Designing a minibinder against a clostridial YaeF/YiiX family amidase

The binder covers a strand near the target's C-terminus, the tail that follows it, and a nearby patch of charged side chains. The target is a permuted papain-like amidase of the YaeF/YiiX C92 family, from Clostridia.

Target sequence: MEQENKKVVTVFLTRYHSTFSDFIYYATGRGYTHASIAIDDENEYYYSFNIKGFRKEYPKRHKRRDKKSIIYRLSVSADSYEKIVKRIQEIDQNKEKFHYSRLGVLLCLLHIPARFKNRYFCSQFVTELLQLTGEIELDKSASLYLPNELPALLERQQCLCGIVWDSV

Starting binder, 78 residues: QLPYESVLIAVRNVKTGRIKGVLVPALEPIMTSYVRYDDGVLVELTVDFEKGTVTPTIKSKDPDARVELTPVFKKRPQ

Predicted starting complex, target first:
């Protein structure tokens, strides 16, 4: 690399209680049920998909029924960071064309890899963005990662530069 | 080589009593990390792996916001 200017991307994992999140929680042996990604310096907001589509989420302003959460920080090249930023901008500028992938979640639970045009579930979206970096090693299709599988994935990555969790 | 391979930091919000754990690996001599609390307090943690220190910088609308740090540095095996 001609320039080594590192940037940080942040993955936020939470356990929210909703009808759909509860289904995922119990079907997958419990753990985190939602995944989102931040690219801003202070991590004020996070991008993800939920049943309403593409969302810019503000976790400090949301009512959370369960305070269990964890943050993973990844140090990536400036080029890798820009790929993530450009993809988020593309989706945000065309958000009416992008939808939540309920079928994708079902197929993921059945261990069937699948990718549908302009449709994502939360952890698929986060994992595919990370995959753009070329710095994240996957052992299966990004469409096969649920939120509760992301800790093990992220903790083995060489670019991991921080973990933050609630202790009390 | 740096003397430490990582640091584990307990960060306590003095006003609320909430504690967050932070793990920072020594990828570079100076590393930064952030902690955000539900009350809007943001803490930037600057870790110096050569000196074995952690310095907080608090950003909050509350000028009296404070945190207490308990860092535990892990020595690099020789």
């Amino acid at each position: 690399m001609e320039q080594e200017n590192k940037k940080v991307v942040t993955v936020f994992l939470t356990r929210y209680h909703s009808t759909f999140s509860d289904f995922i929680y119990y079907a997958t042996g419990r753990g985190y049920t939602h995944a989102s990604i931040a690219i801003d310096d202070e991590n004020e907001y996070y991008y993800s998909f939920n049943i309403k589509g593409f969302r810019k989420e503000y976790p400090k302003r949301h009512k959370r029924r369960d305070k269990k959460s964890i943050i993973y920080r990844l140090s990536v090249s400036a080029d890798s960071y820009e790929k993530i930023v450009k993809r988020i901008q593309e989706i945000d500028q065309n958000k009416e064309k992008f939808h939540y992938s309920r079928l994708g979640v079902l197929l993921c639970l059945l261990h069937i890899p699948a990718r549908f045009k302009n449709r994502y579930f939360c952890s698929q979206f986060v994992t595919e963005l990370l995959q753009l970096t070329g710095e994240i090693e996957l052992d299966k299709s990004a469409s096969l990662y649920l939120p509760n599988e992301l800790p093990a994935l992220l903790e083995r990555q060489q670019c991991l530069c921080g973990i933050v969790w609630d202790s009390v | 080589q740096l003397p430490y391979e990582s640091v584990l930091i307990a960060v306590r919000n003095v006003k609320t009593g909430r504690i967050k754990g932070v793990l920072v690996p020594a990828l570079e001599p100076i590393m930064t990390s952030y902690v955000r609390y539900d009350d809007g307090v943001l803490v930037e943690l600057t870790v110096d792996f050569e000196k074995g220190t952690v310095t907080p910088t608090i950003k909050s609308k509350d000028p009296d916001a404070r945190v207490e740090l308990t860092p535990v540095f892990k020595k690099r095996p020789q």

All structures and outcomes here are computed rather than measured, so real binding may differ.

The binder's second strand pairs with the target's strand and tail: binder I19, G21 and L23 make backbone hydrogen bonds to target S167, W165 and I163, respectively. The binder's third strand reaches target R73 and E42. Each candidate is made from the running best, initially the starting design, and compared with it. Replacements are always in the binder.

Q: Binder D38 lies in a loop and only grazes target K60 and K67. What does D to E at position 38 do?

A: Predicted affinity decreases. The longer side chain rests against target R61, a new contact that does not explain the loss.

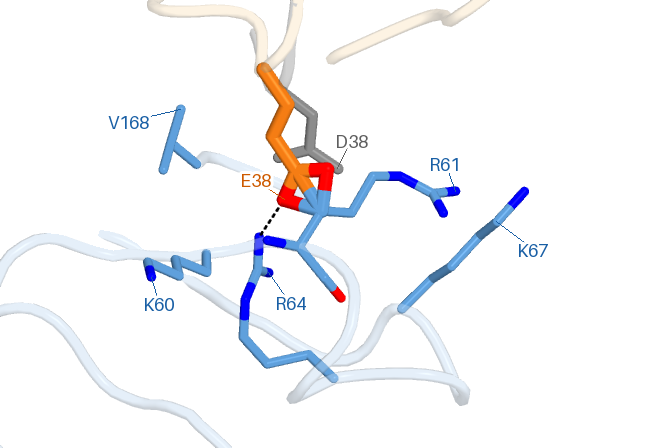
D to E at position 38, with the old side chain gray, the new one orange, and target residues including K60, R61 and K67 blue. Dashes in these pictures mark polar contacts in a single prediction; a bond that most other predictions lack is treated as absent in the text.

Q: Binder Y34, in the third strand, hydrogen bonds through its backbone to target R73. How does Y to E at position 34 fare?

A: It is predicted to impair binding severely. No reliable bound arrangement emerges. The ring may support this part of the interface, or nearby target D41 and E42 may repel the added negative charge.

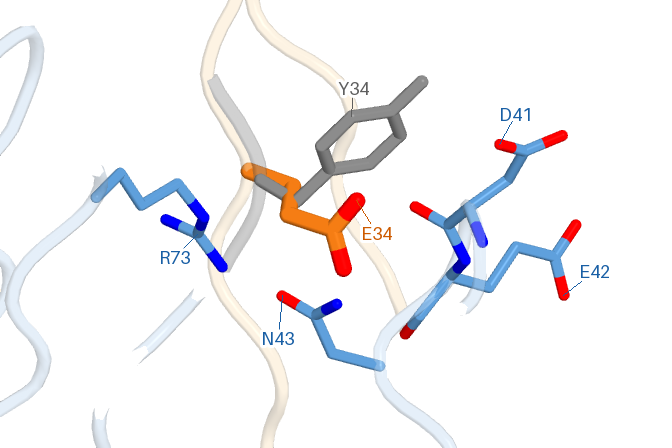
Y to E at position 34, overlaid on the earlier pose beside target D41, E42 and R73.

Q: Next door, binder S33 hydrogen bonds to target R73. What follows from S to D at position 33?

A: Predicted affinity falls. Aspartate lies against R73 and forms a salt bridge with it, but the pairing may not repay the cost of stripping water from the charges.

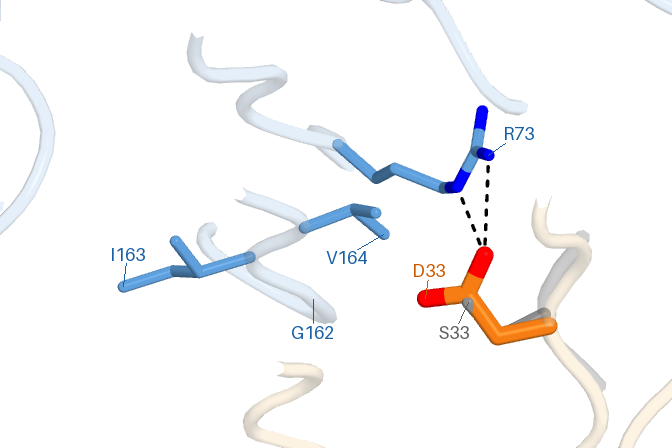
S to D at position 33, with target R73 and V164.

Q: Binder V22 sits in the second strand against target V164. What about V to P at position 22?

A: Predicted affinity decreases sharply, and the binder cannot be placed with confidence. Proline lacks an amide hydrogen and restricts the backbone, so it probably distorts the pairing strand.

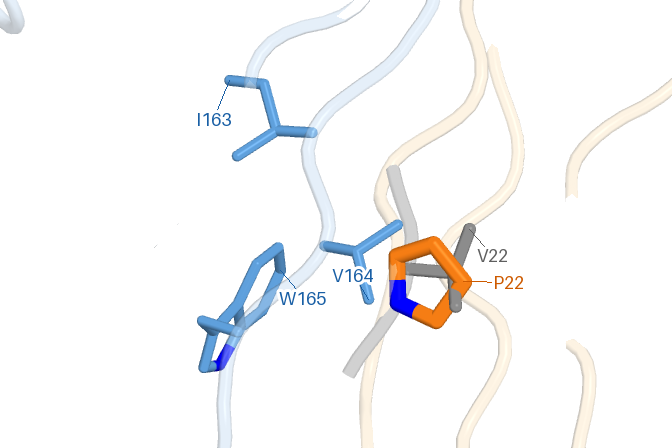
V to P at position 22, overlaid on the earlier pose beside target I163, V164 and W165.

Q: This candidate combines V to Y at position 22 with E to G at position 28. The valine touches target V164, while the glutamate, in a loop, has no lasting target contact. What happens?

A: Together they are predicted to impair binding greatly, leaving the complex uncertain. Tyrosine may be too bulky, or glycine may loosen the loop; this candidate cannot separate the two.

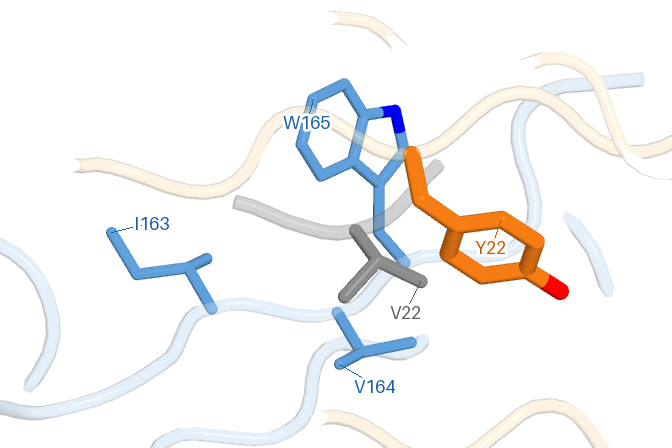
V to Y at position 22, with target I163, V164 and W165.

Q: Binder I19, in the second strand, makes backbone hydrogen bonds with target S167 and V168 and leans on S167. What comes of I to A at position 19?

A: Predicted affinity increases, and this becomes the running best. Alanine keeps the backbone pairing with S167 and adds a hydrogen bond from its backbone to that serine, though the V168 bond goes. Binder E28 also comes near the like-charged target E4. A smaller side chain may let the target's tail settle more comfortably.

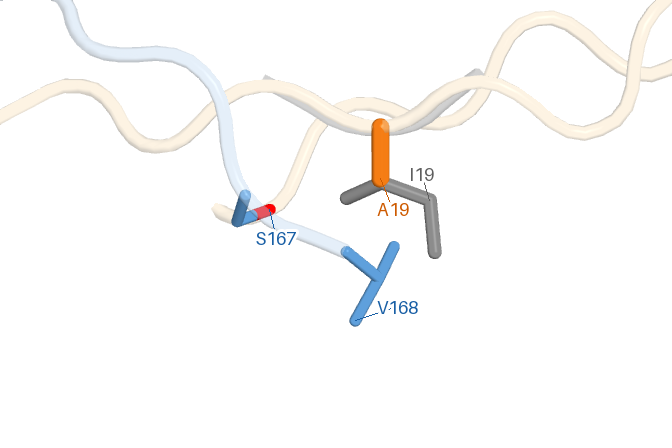
I to A at position 19, with target S167 and V168.

Q: With A19 carried forward, neighboring binder K20 touches target V164 and forms a salt bridge with target D166. How does K to Q at position 20 compare?

A: The replacement is predicted to impair binding. Glutamine still touches D166 but is neutral, which suggests that the charge pairing is useful.

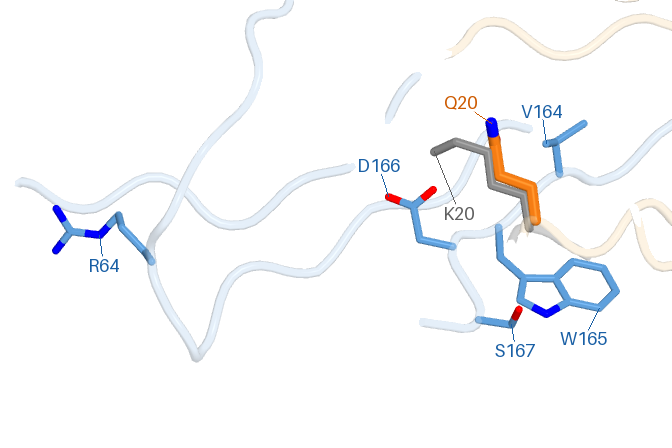
K to Q at position 20, with target V164 and D166.

Q: Binder A19 holds target S167 through its backbone. What does A to Q at position 19 change?

A: Predicted affinity stays about the same, so alanine remains. Glutamine keeps those bonds, adds a side-chain hydrogen bond to S167 and touches target V168. The cost of ordering a flexible side chain may cancel these gains.

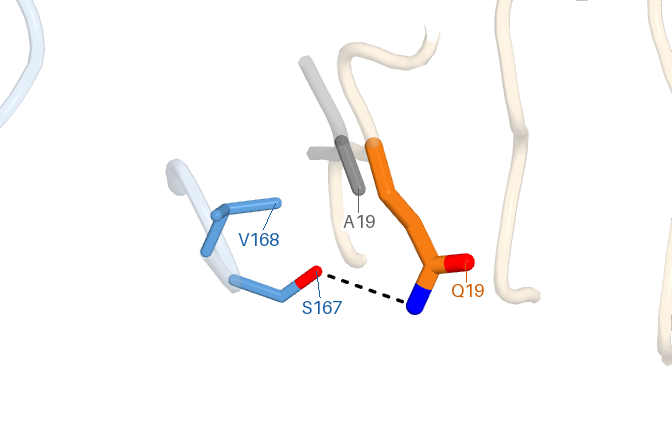
A to Q at position 19, with target S167 and V168.

Q: Binder L8, in the first strand, rests on target W165, while binder K20 meets target V164 and D166. What if L to Y at position 8 accompanies K to R at position 20?

A: There is a large decrease in predicted affinity, with no dependable model of the complex. Either larger side chain could crowd the paired strands, but neither can be singled out.

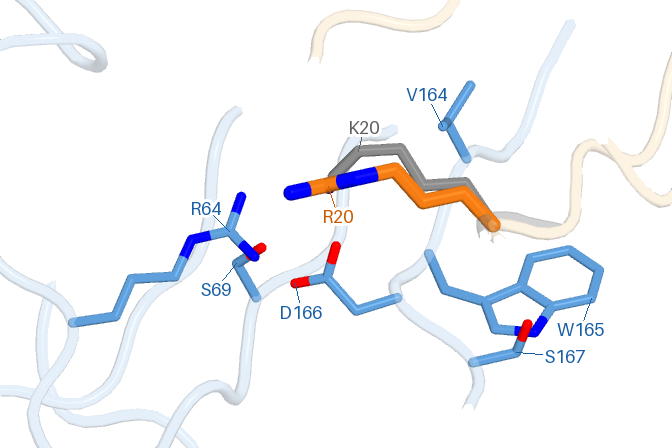
K to R at position 20, overlaid on the earlier pose beside target V164, W165 and D166.

Q: Back where binder V22 meets target V164, what is the effect of V to W at position 22?

A: Predicted affinity drops steeply, and the binder's placement is again unresolved. Taken with the proline and tyrosine candidates, this suggests a need for a compact side chain that favors a strand, as valine's branched one does.

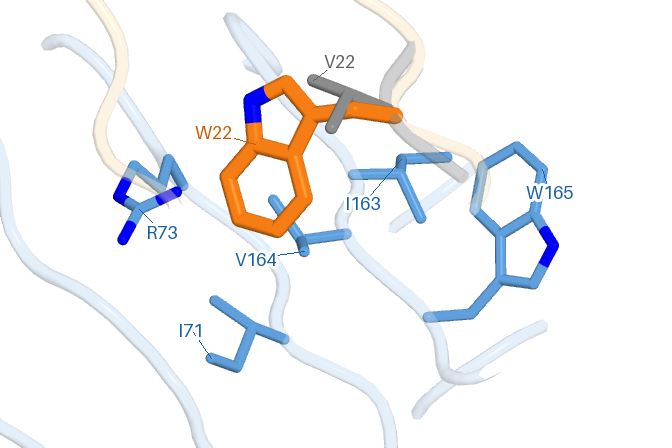
V to W at position 22, overlaid on the earlier pose beside target I71, R73 and V164.

Q: Binder S33 still hydrogen bonds to target R73. How does S to T at position 33 turn out?

A: It is predicted to improve binding, and T33 joins A19 in the running best. The hydrogen bond persists, and binder E28 no longer sits near target E4. Unlike aspartate, threonine keeps a neutral hydroxyl, and its branching may steady the strand.

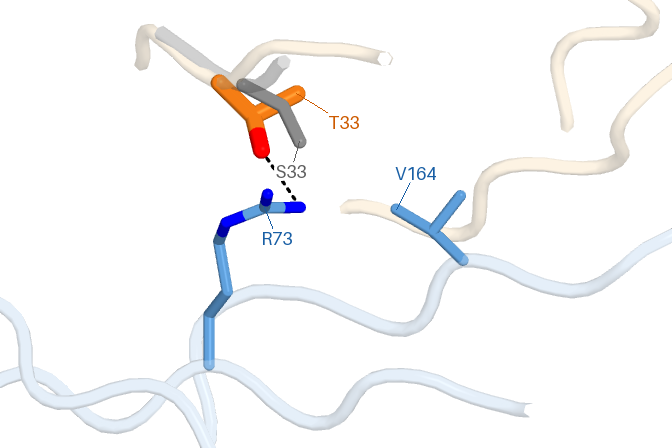
S to T at position 33, with target R73 and V164.

Q: Binder A19 pairs backbone to backbone with target S167. What results from A to P at position 19?

A: Predicted affinity decreases. Proline touches target S167 and V168, but the backbone hydrogen bond disappears. Isoleucine, alanine and glutamine all keep that bond, so proline's missing amide hydrogen is a likely cause.

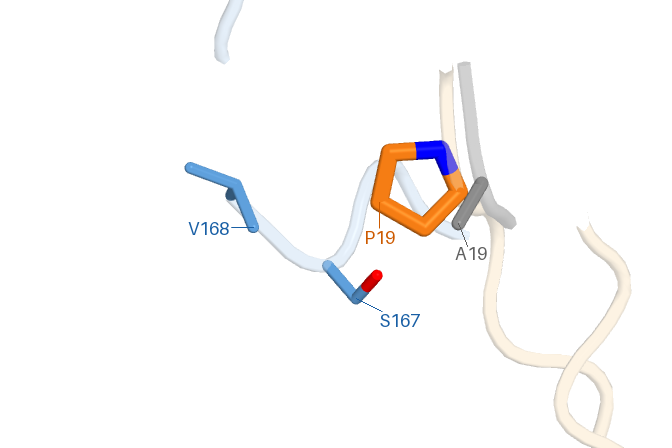
A to P at position 19, with target S167 and V168.

Q: Binder E28 has no consistent partner on the target. What does E to G at position 28 do alone?

A: Predicted affinity is essentially unchanged, and glutamate stays. Glycine finds no partner either. This points to tyrosine as the trouble in the earlier pair, although the running best has changed since then.

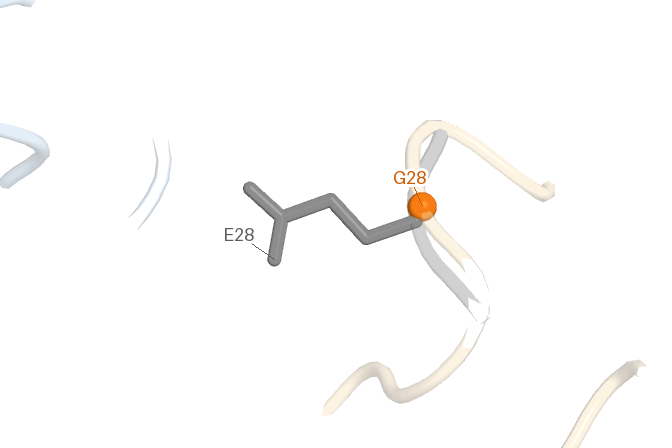
E to G at position 28, with no target residue close enough to draw.

Q: Binder G21 and L23 pair with the backbones of target W165 and I163, and the leucine nestles against both. What about G to L at position 21 with L to R at position 23?

A: The pair is predicted to impair binding strongly. Both backbone bonds survive and both new residues touch W165, but position 23 loses its packing against I163. A salt bridge that the running best makes between binder D38 and target R64 also goes. Crowding at 21 or charge on a hydrophobic patch at 23 could be responsible.

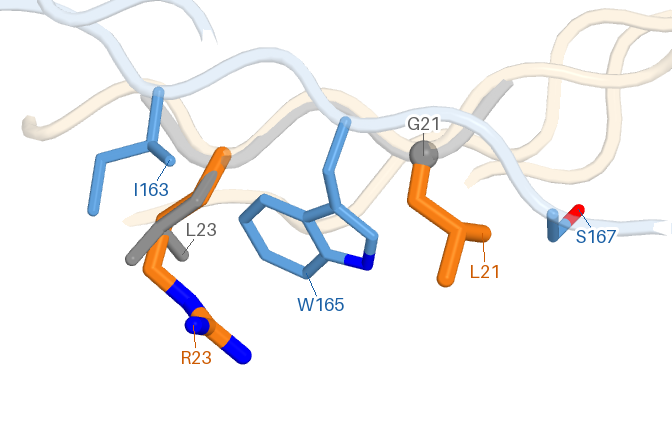
G to L at position 21 and L to R at position 23, with target I163 and W165.

Q: Binder K20 contacts target V164 and D166, and binder L42, in the fourth strand, lies against target E42. How does K to R at position 20 fare alongside L to N at position 42?

A: Predicted affinity decreases greatly. Arginine keeps the V164 contact and the D166 salt bridge, whereas asparagine loses steady contact with the target, and the bridge from binder D38 to target R64 is lost. Removing leucine may be costly, but both candidates with arginine at 20 fare badly, so it remains suspect too.

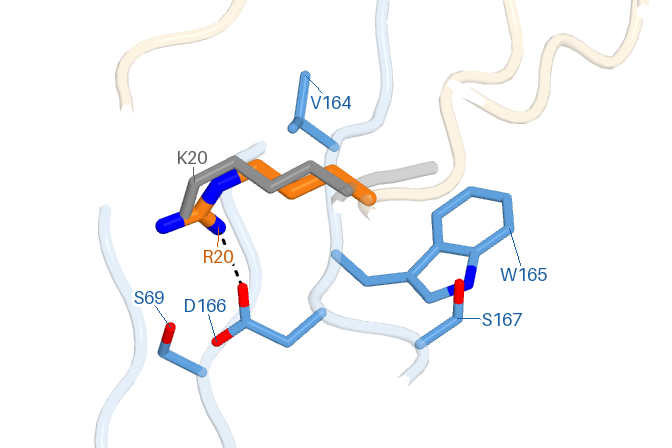
K to R at position 20, with target V164 and D166.

Q: Binder G21 hydrogen bonds to the backbone of target W165. What follows from G to S at position 21?

A: A large loss of affinity is predicted. The binder shifts, position 21 loses its hold, and the links from binder Y34 to target R73 and binder D38 to target R64 vanish. Glycine may allow an especially close fit, although leucine kept the backbone bond in the earlier pair, so size alone does not explain the shift.

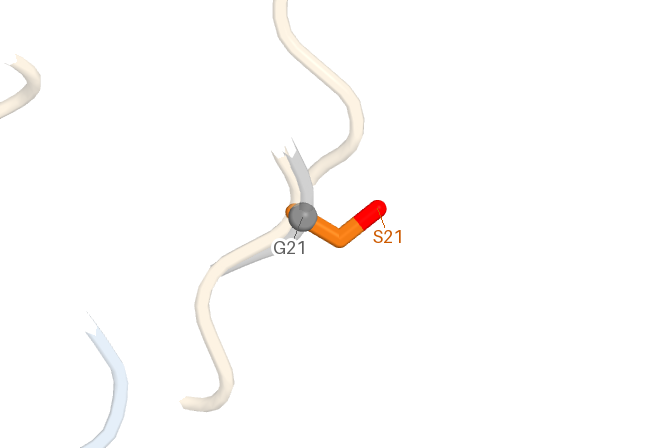
G to S at position 21, with the earlier binder overlaid on the candidate's pose and no target residue close enough to draw.

Q: In the second strand, binder L23 touches target I163 and W165, and binder P25 touches target C161. What happens with L to F at position 23 and P to K at position 25?

A: Predicted affinity increases, and both replacements enter the running best. Phenylalanine keeps leucine's contacts. Lysine still touches C161, now pairs with its backbone, and hydrogen bonds to the backbones of target Q158 and L160. Replacing proline plausibly extends the strand pairing, while the aromatic ring may fit the hydrophobic patch better, but neither replacement is tested alone.

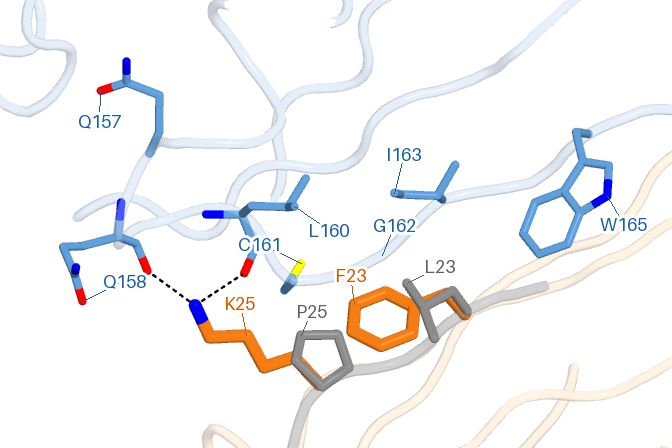
L to F at position 23 and P to K at position 25, with target Q158, L160, C161, I163 and W165.

The overall best design carries I to A at position 19, L to F at position 23, P to K at position 25 and S to T at position 33. Its predicted affinity is far higher than the starting design's, and its interface is modelled with confidence.

Final binder: QLPYESVLIAVRNVKTGRAKGVFVKALEPIMTTYVRYDDGVLVELTVDFEKGTVTPTIKSKDPDARVELTPVFKKRPQ

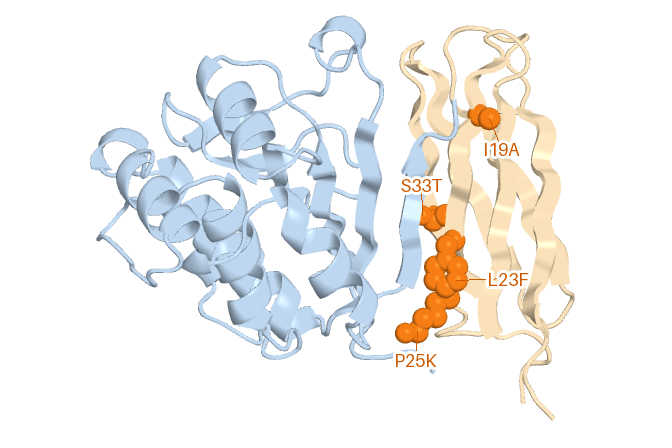
The final complex, with the target pale blue, the binder pale orange, and side chains that differ from the start as orange spheres.

For this target, the predictions favor a binder strand, positions 19 to 25, that pairs along target C161 to S167. On that strand they favor alanine or glutamine at 19, lysine at 20 facing target D166, glycine at 21, and compact valine at 22 against target V164. Phenylalanine at 23, over target I163 and W165, is favored together with lysine at 25, which reaches the adjoining target loop.

Beside the strand, the predictions favor threonine's neutral hydroxyl at 33 and tyrosine at 34, both residues bonded to target R73, while binder Y34, R36, L42 and K59 gather around target E42. They disfavor proline at 19 or 22, large aromatics at 22, serine at 21, loss of the positive charge at 20, acidic residues at 33 or 34, and glutamate at 38. Arginine at 20 or 23, leucine at 21, tyrosine at 8 and asparagine at 42 also warrant caution, though each appears only in a pair of replacements.